Review of a minibinder against Bacillus subtilis YslB

The starting design was a 78-residue minibinder that laid two helices against a largely helical face of YslB, an uncharacterized Bacillus subtilis protein. All structures and binding changes described here were predicted by a computational model, and none was measured.

Target sequence: MKSKFEASIDNLKEIEMNAYAYELIREIVLPDMLGQDYSSMMYWAGKHLARKFPLESWEEFPAFFEEAGWGTLTNVSAKKQELEFELEGPIISNRLKHQKEPCFQLEAGFIAEQIQLMNDQIAESYEQVKKRADKVVLTVKWDMKDPV

Starting binder sequence: GLTKKQRNERFVRIQRADEAKFAALVDKIVERLDAEAADSSSEEKKAMREMRKQVVEGLKARNAKQIQEQIDEFLRKN

Predicted complex (target, then binder):
């Protein structure tokens, strides 16, 4: 059963907005507010967001990324304890070109939490910005050992 | 394989570990911000650091609440 809040969010998917509006918040307002802690706070914001929008499998990540305006995500490696994705697209290209220290920790935290919930194992993600290749590599790894 | 009880205990343990990790991160941020305030003469920078402290302390509390809600929901279903 959907709440009014969830129904309100779904309706927004039909409304177009300039990437400029998103980037003003993401790359100016939030970094200015959080300073040097922006990156680490965004990782945990991503985890918090994932808990609100849990997905059933990692194959759903590309569609979520498109709907959220986060860019085009493709899976490039799937191993027993590791997944690797590449993130590309016009907003990614623009951010890499104009930001000295572009941050993708929101996406990394989101992916980490989704995988952790899916596998019931501690998961961590990290980003690798590949400016010359015009993409970002997002890697998530999880631990198969029982928690202590 | 794990029993149902063991899987439930593992889920809770992982959630509590996440909560503790974020709380520790926030505590380190607050400690750093306090140290920087001691070295600053700018009223604007002091106000900015105080605002950032309030934000991260609030995020710690919000995270703890969200984690507890996830644990409660998980145990209700399992």
């Amino acid at each position: 059963m959907k709440s009014k809040f969830e129904a309100s969010i779904d309706n927004l998917k039909e409304i177009e907005m300039n990437a400029y509006a998103y980037e003003l918040i993401r790359e100016i307002v939030l970094p200015d507010m959080l300073g040097q802690d922006y990156s680490s706070m965004m990782y945990w914001a991503g985890k918090h967001l994932a808990r609100k929008f849990p997905l059933e499998s990692w194959e759903e990540f590309p569609a979520f990324f498109e709907e959220a305006g986060w860019g085009t995500l493709t899976n490039v490696s799937a191993k027993k304890q590791e997944l690797e994705f590449e993130l590309e697209g016009p907003i990614i290209s623009n951010r890499l070109k104009h930001q000295k220290e572009p941050c993708f920790q929101l996406e990394a935290g989101f992916i980490a939490e989704q995988i952790q919930l899916m596998n019931d194992q501690i998961a961590e993600s990290y980003e690798q910005v590949k400016k010359r290749a015009d993409k970002v590599v997002l890697t998530v790894k999880w631990d198969m050992k029982d928690p202590v | 394989g794990l029993t149902k009880k063991q899987r439930n205990e593992r889920f809770v343990r992982i959630q509590r570990a996440d909560e503790a990790k974020f709380a520790a991160l926030v505590d380190k941020i607050v400690e750093r911000l306090d140290a920087e305030a001691a070295d600053s003469s700018s009223e604007e920078k002091k106000a900015m650091r105080e605002m950032r402290k309030q934000v991260v302390e609030g995020l710690k509390a919000r995270n703890a609440k969200q984690i507890q809600e996830q644990i409660d929901e998980f145990l209700r279903k399992n």

The binder's first helix ran from R10, paired with target D146, to R32, paired with target D37. Between them, binder I14 lay against target Q116, Q121 and I122, binder D18 formed salt bridges with target K47 and R51, and binder F22 covered target M41 and W44. The second helix gathered N63, Q66, I67 and Q70 around target R51. Each round edited the template, meaning the best design up to that point.

Round 1 changed D to Q at position 18 and Q to Y at position 70, and computed binding went down. Binder Q18 still hydrogen-bonded to target Q116 but, being neutral, gave up the salt bridges to K47 and R51. Binder Y70 left target R51 for L117. Both edits loosened the hold on that arginine, which may explain the loss.

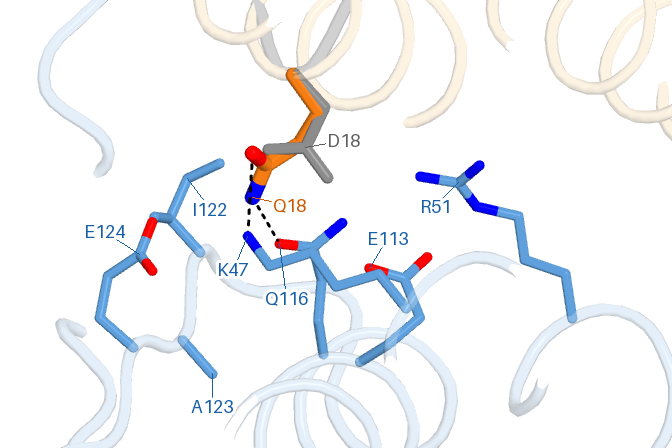
D to Q at position 18, with the old side chain gray, the new one orange and target residues, including K47, R51 and Q116, blue. In every panel, a dashed line is a polar contact in that particular model; the description keeps to bonds found in a majority of the models.

Round 2 combined I to A at position 14, R to Q at position 32 and Q to Y at position 66. By the model, this design was far less likely to bind. It could not be placed reliably, so its contacts were unknown. The edits removed a hydrophobic side chain, the charge facing target D37 and the amide bonded to target H48 and R51, and any of these could have mattered.

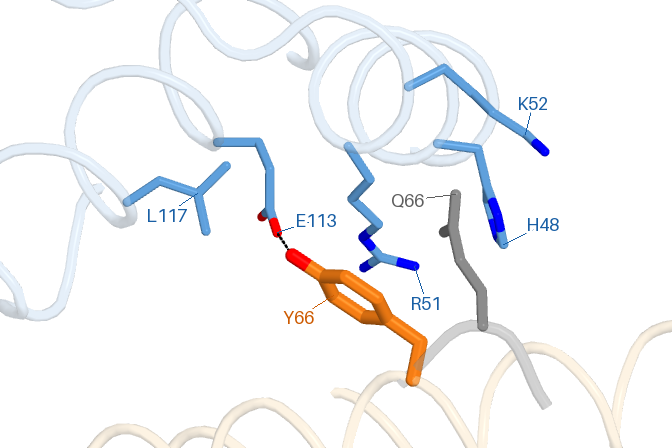
Q to Y at position 66, with target H48, R51 and K52.

In round 3, Q to K at position 15 and Q to L at position 66 sent computed binding sharply down. Leucine cannot make glutamine's side-chain hydrogen bonds, and binder L66 lost hold of target H48 and R51. Binder K15 brought a positive charge near that same arginine, so lost bonds and repulsion were both plausible causes.

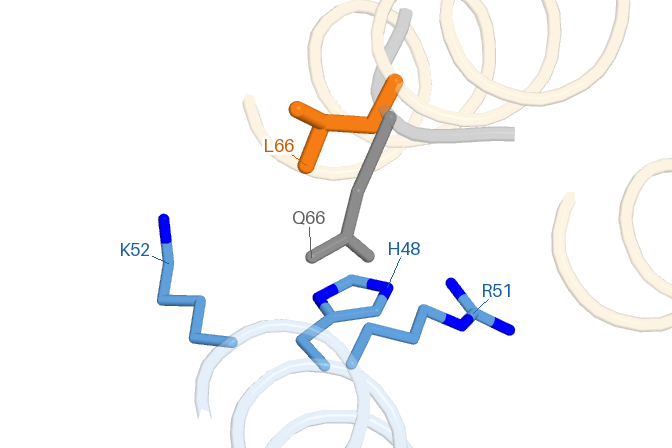
Q to L at position 66, beside target H48, R51 and K52.

Round 4 tried K to Y at position 21 with I to K at position 29, and the model judged binding far less likely. No dependable pose emerged. In the template, binder K21 had paired with target E124 and binder I29 had rested against target D37, but the effects of replacing them could not be separated.

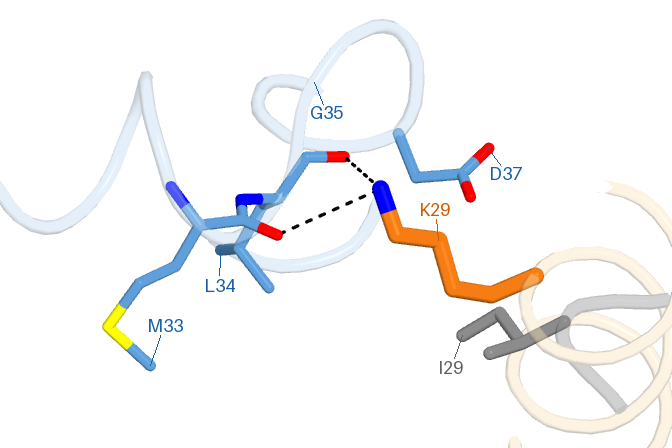
I to K at position 29, with the old binder laid onto the new pose, near target M33, L34 and D37.

Round 5 made three edits: L to F at position 25, K to S at position 28 and Q to M at position 70. Computed binding stayed about the same. Binder F25 reached beyond target M41 to S40 and W44, but binder F22 lost its contact with that methionine, perhaps offsetting the gain. Binder M70 stayed against target R51, and position 28 had no lasting partner before or after.

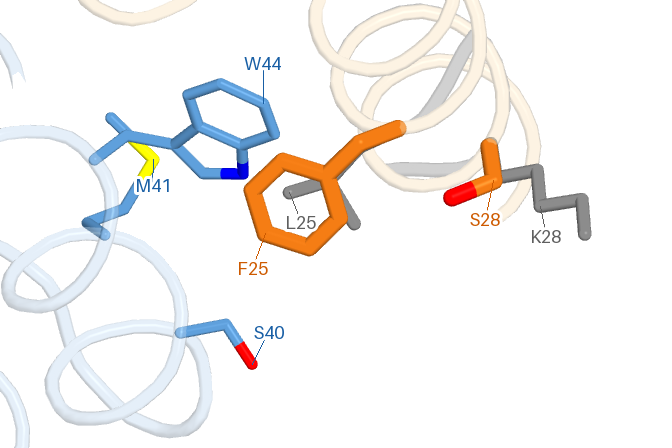
L to F at position 25 and K to S at position 28, with target S40, M41 and W44.

With R to Y at position 10 and I to D at position 67, round 6 lowered computed binding. Binder Y10 lay against target M144, D146 and P147, without arginine's salt bridge or its hydrogen bond to the target D120 backbone. Binder D67 gained a salt bridge to target R51 while binder D18 lost its own, suggesting that the acids competed for one partner.

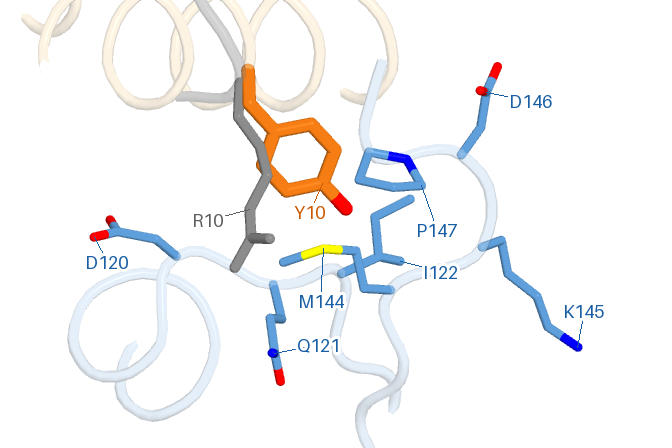
R to Y at position 10, among target D120, M144, D146 and P147.

Round 7 changed only A to Y at position 17 and left computed binding essentially level. The ring reached target I122 and P147, where alanine had made no lasting contact. That extra surface was apparently too little to count alone, and the template was unchanged.

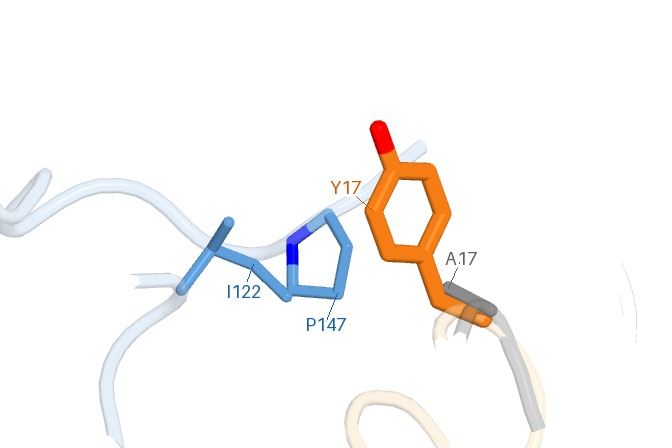
A to Y at position 17, with target I122 and P147.

Round 8 brought together R to L at position 10, D to Q at position 18 and Q to L at position 66. Computed binding fell steeply, and the model settled on no reliable arrangement. Each edit removed a charge or hydrogen-bonding group used by the template, so the losses may have compounded.

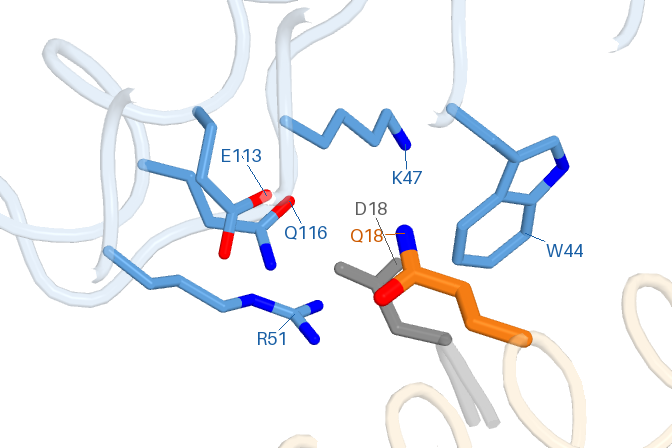
D to Q at position 18, with target W44, K47, R51 and Q116.

Round 9 tested I to H at position 29 alone, which made the design far less likely to bind, by the model. There was no trustworthy pose to interpret. Together with round 4, this suggested that the spot beside target D37 suits an aliphatic side chain better than a polar one, despite the nearby acid.

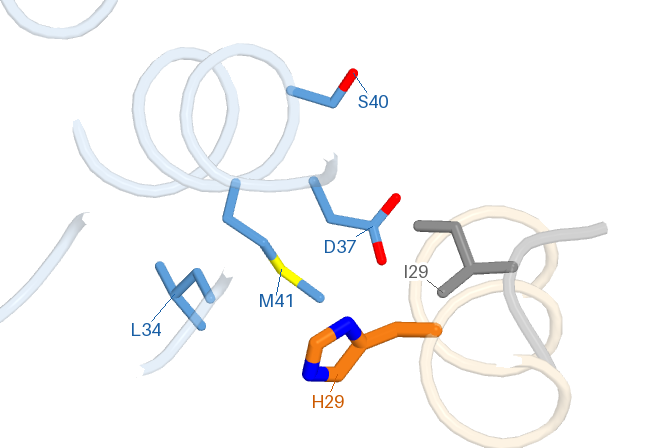
I to H at position 29, near target L34, D37, S40 and M41.

In round 10, L to K at position 2 and R to H at position 32 produced a large drop in computed binding. Binder H32 hydrogen-bonded to target Q36 and D37 but lacked the salt bridge, while binder K2 touched target V148. In the middle of the site, binder D18 and K21 came off target W44, and binder L25 came off target M41. New contacts at the edges seemingly could not repay these losses.

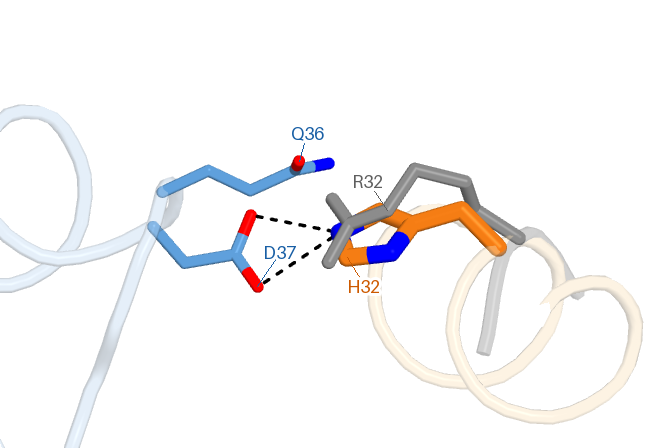
R to H at position 32, with target Q36 and D37.

Round 11 changed R to K at position 7, D to E at position 18 and R to A at position 62, with little effect on computed binding. Binder K7 only grazed target D120, as arginine had. Binder A62 removed a like charge near target K52, while binder E18 kept the salt bridge to target K47, lost the one to R51 and approached the acidic E124. These effects may have cancelled.

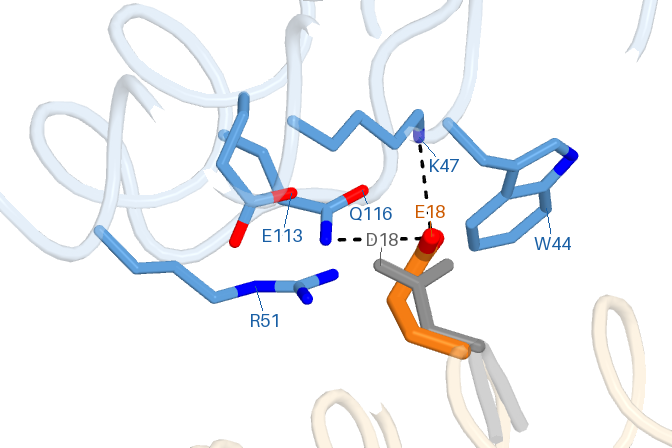
D to E at position 18, with target K47, R51, E113 and Q116.

Round 12 used just D to E at position 18 and R to A at position 62, and the model found binding about as likely as for the template. Here binder E18 paired with both target K47 and R51, suggesting that either acid could serve. However, binder R52 and V56 lost packing around target M33, L34 and M41. The starting design remained the template.

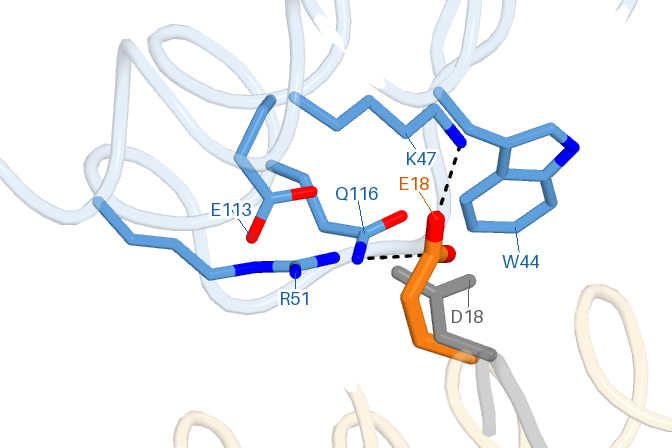
D to E at position 18, beside target W44, K47 and R51.

Round 13 paired K to S at position 28 with R to A at position 62. Computed binding went up, and this became the template. Binder A62 only brushed target H48 and plausibly relieved repulsion from target K52, while binder S28 made no stable contact. Both edits had appeared in neutral combinations, so neither earned the credit alone, and the contacts did not explain why this pairing did better.

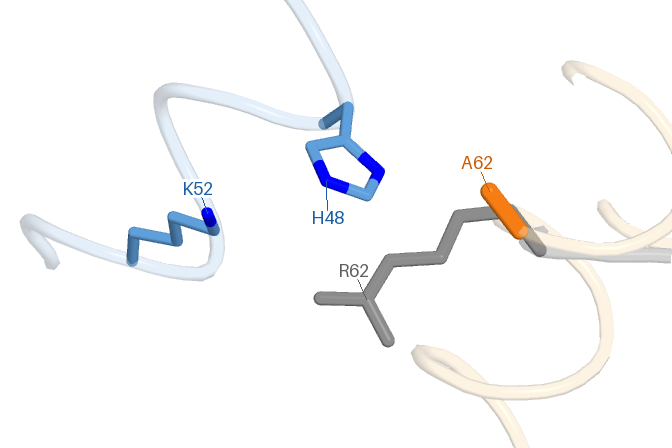
R to A at position 62, with target H48 and K52.

Round 14 added R to K at position 7, A to Y at position 17, L to Y at position 33 and Q to M at position 70. By the model, the result was slightly more likely to bind, and all four were carried forward. Binder Y17 again met target I122 and P147, and binder Y33 offered target D37 a new hydrogen bond. Binder M70 spanned target R51 and L117, while binder K7 stayed clear. The wider footprint may have supplied the gain.

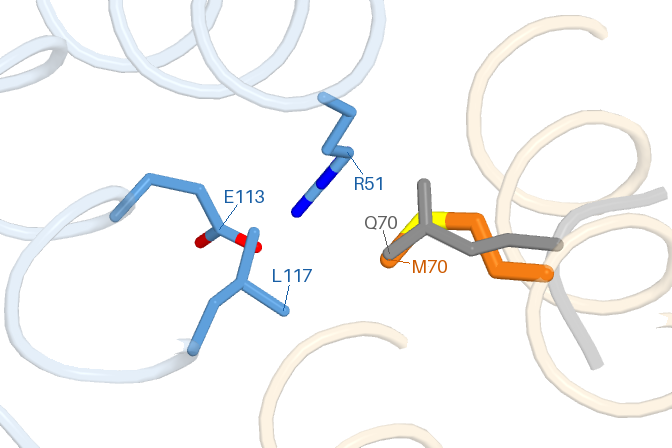
Q to M at position 70, with target R51, E113 and L117.

In round 15, V to I at position 55, E to L at position 57 and L to A at position 59 nudged computed binding up, and the template took all three. Binder I55 lightly touched target M33 as well as L34, binder A59 kept leucine's contact with target W44, and position 57 stayed out of the interface. Binder R10 lost its salt bridge and binder L25 its contact with target M41, so the contacts gave no clear reason for the small rise.

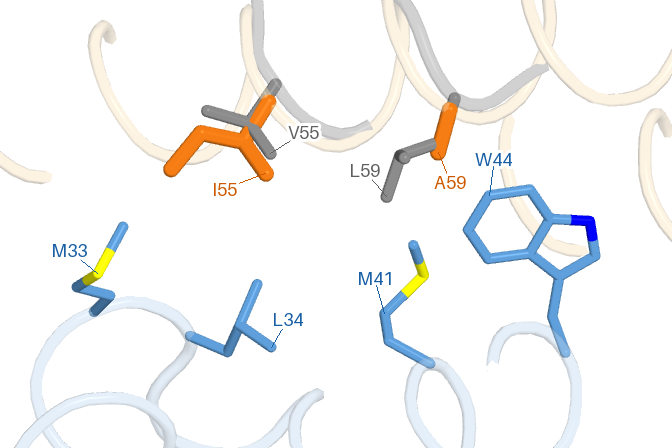
L to A at position 59 and V to I at position 55, with target M33, L34, M41 and W44.

Round 16 changed K to P at position 21, and computed binding declined. Proline sat against target W44 but forfeited the salt bridge to target E124. It also lacks the backbone hydrogen that a helix needs, so it may have strained the binder's first helix.

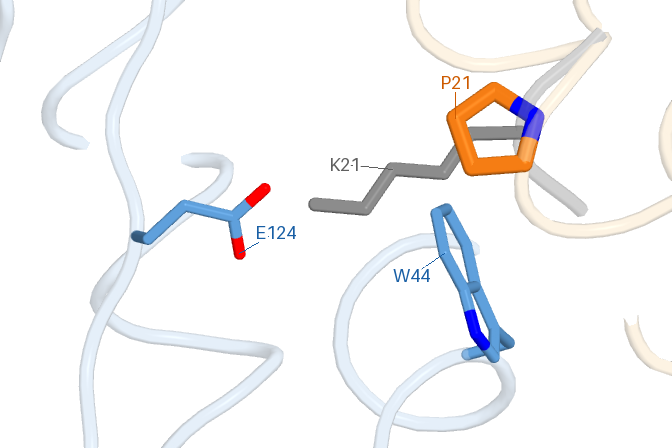
K to P at position 21, with target W44 and E124.

After R to H at position 32 and Q to E at position 66, the round 17 design was less likely to bind, by the model. Binder H32 held target Q36 but lost D37. Binder E66 gained a salt bridge to target R51 and bonded to the side chain of target H48 instead of its backbone. The missing salt bridge at position 32 echoed round 10, although neither round isolated that edit.

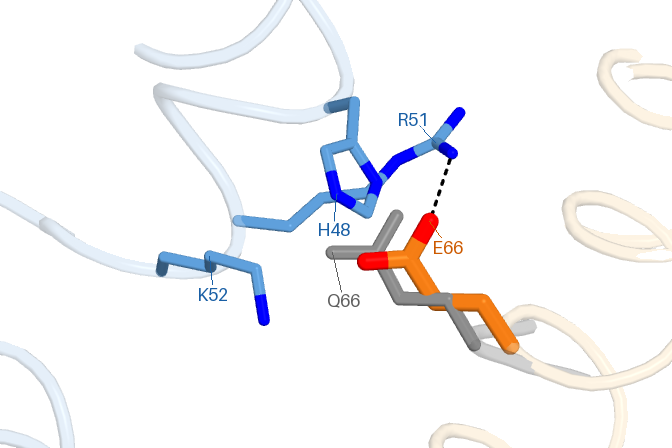
Q to E at position 66, with target H48, R51 and K52.

Round 18 changed R to L at position 49. Computed binding rose slightly, and the edit was kept. Neither side chain engaged the target steadily, though binder Y33 now also leaned on target D37, so any benefit was probably indirect.

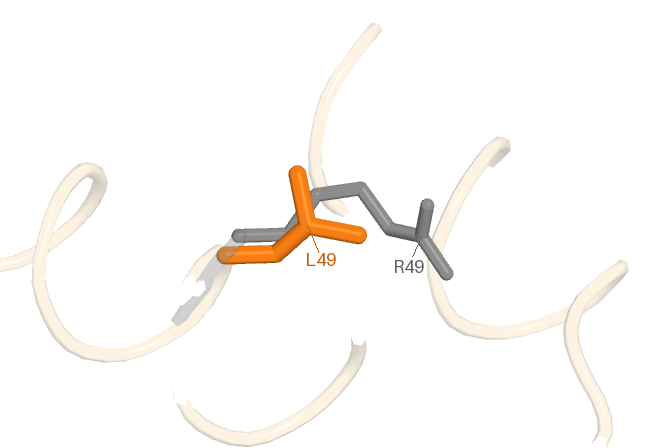
R to L at position 49, with no target residue close enough to draw.

The round 18 design was the best overall. By the model, it was far more likely to bind than the start, and its interface was predicted with confidence. It carried the edits of rounds 13, 14, 15 and 18.

Final binder sequence: GLTKKQKNERFVRIQRYDEAKFAALVDSIVERYDAEAADSSSEEKKAMLEMRKQIVLGAKAANAKQIQEMIDEFLRKN

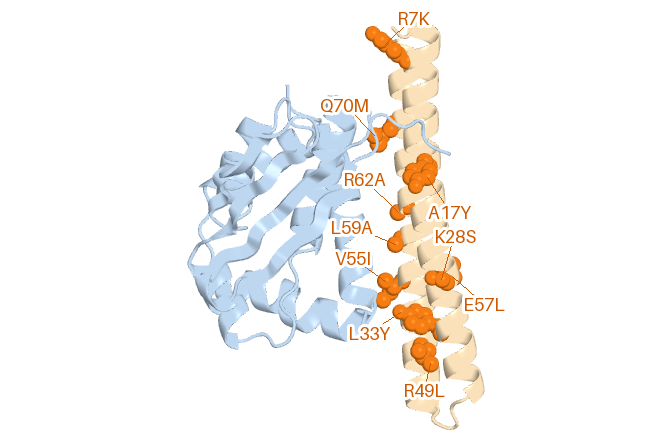
The whole final complex, with the target pale blue, the binder pale orange and side chains that differ from the start as orange spheres.

The predictions favored a binder that met target K47, H48 and R51 with an acid at position 18 and glutamine at 66, and met target D146, E124 and D37 with positive charges at 10, 21 and 32. Hydrophobic binder residues I14, F22 and I29 filled in between, and binder R52 held the backbone of target D32 and M33, though positions 22 and 52 were never varied. Tyrosines at 17 and 33, methionine at 70 and small neutral residues at 28 and 62 were favored only in combinations. The clearest things to avoid were histidine at 29 and proline at 21. Grouped edits also argued against neutralizing position 18, putting leucine or tyrosine at 66, and giving up arginine at 10 or 32.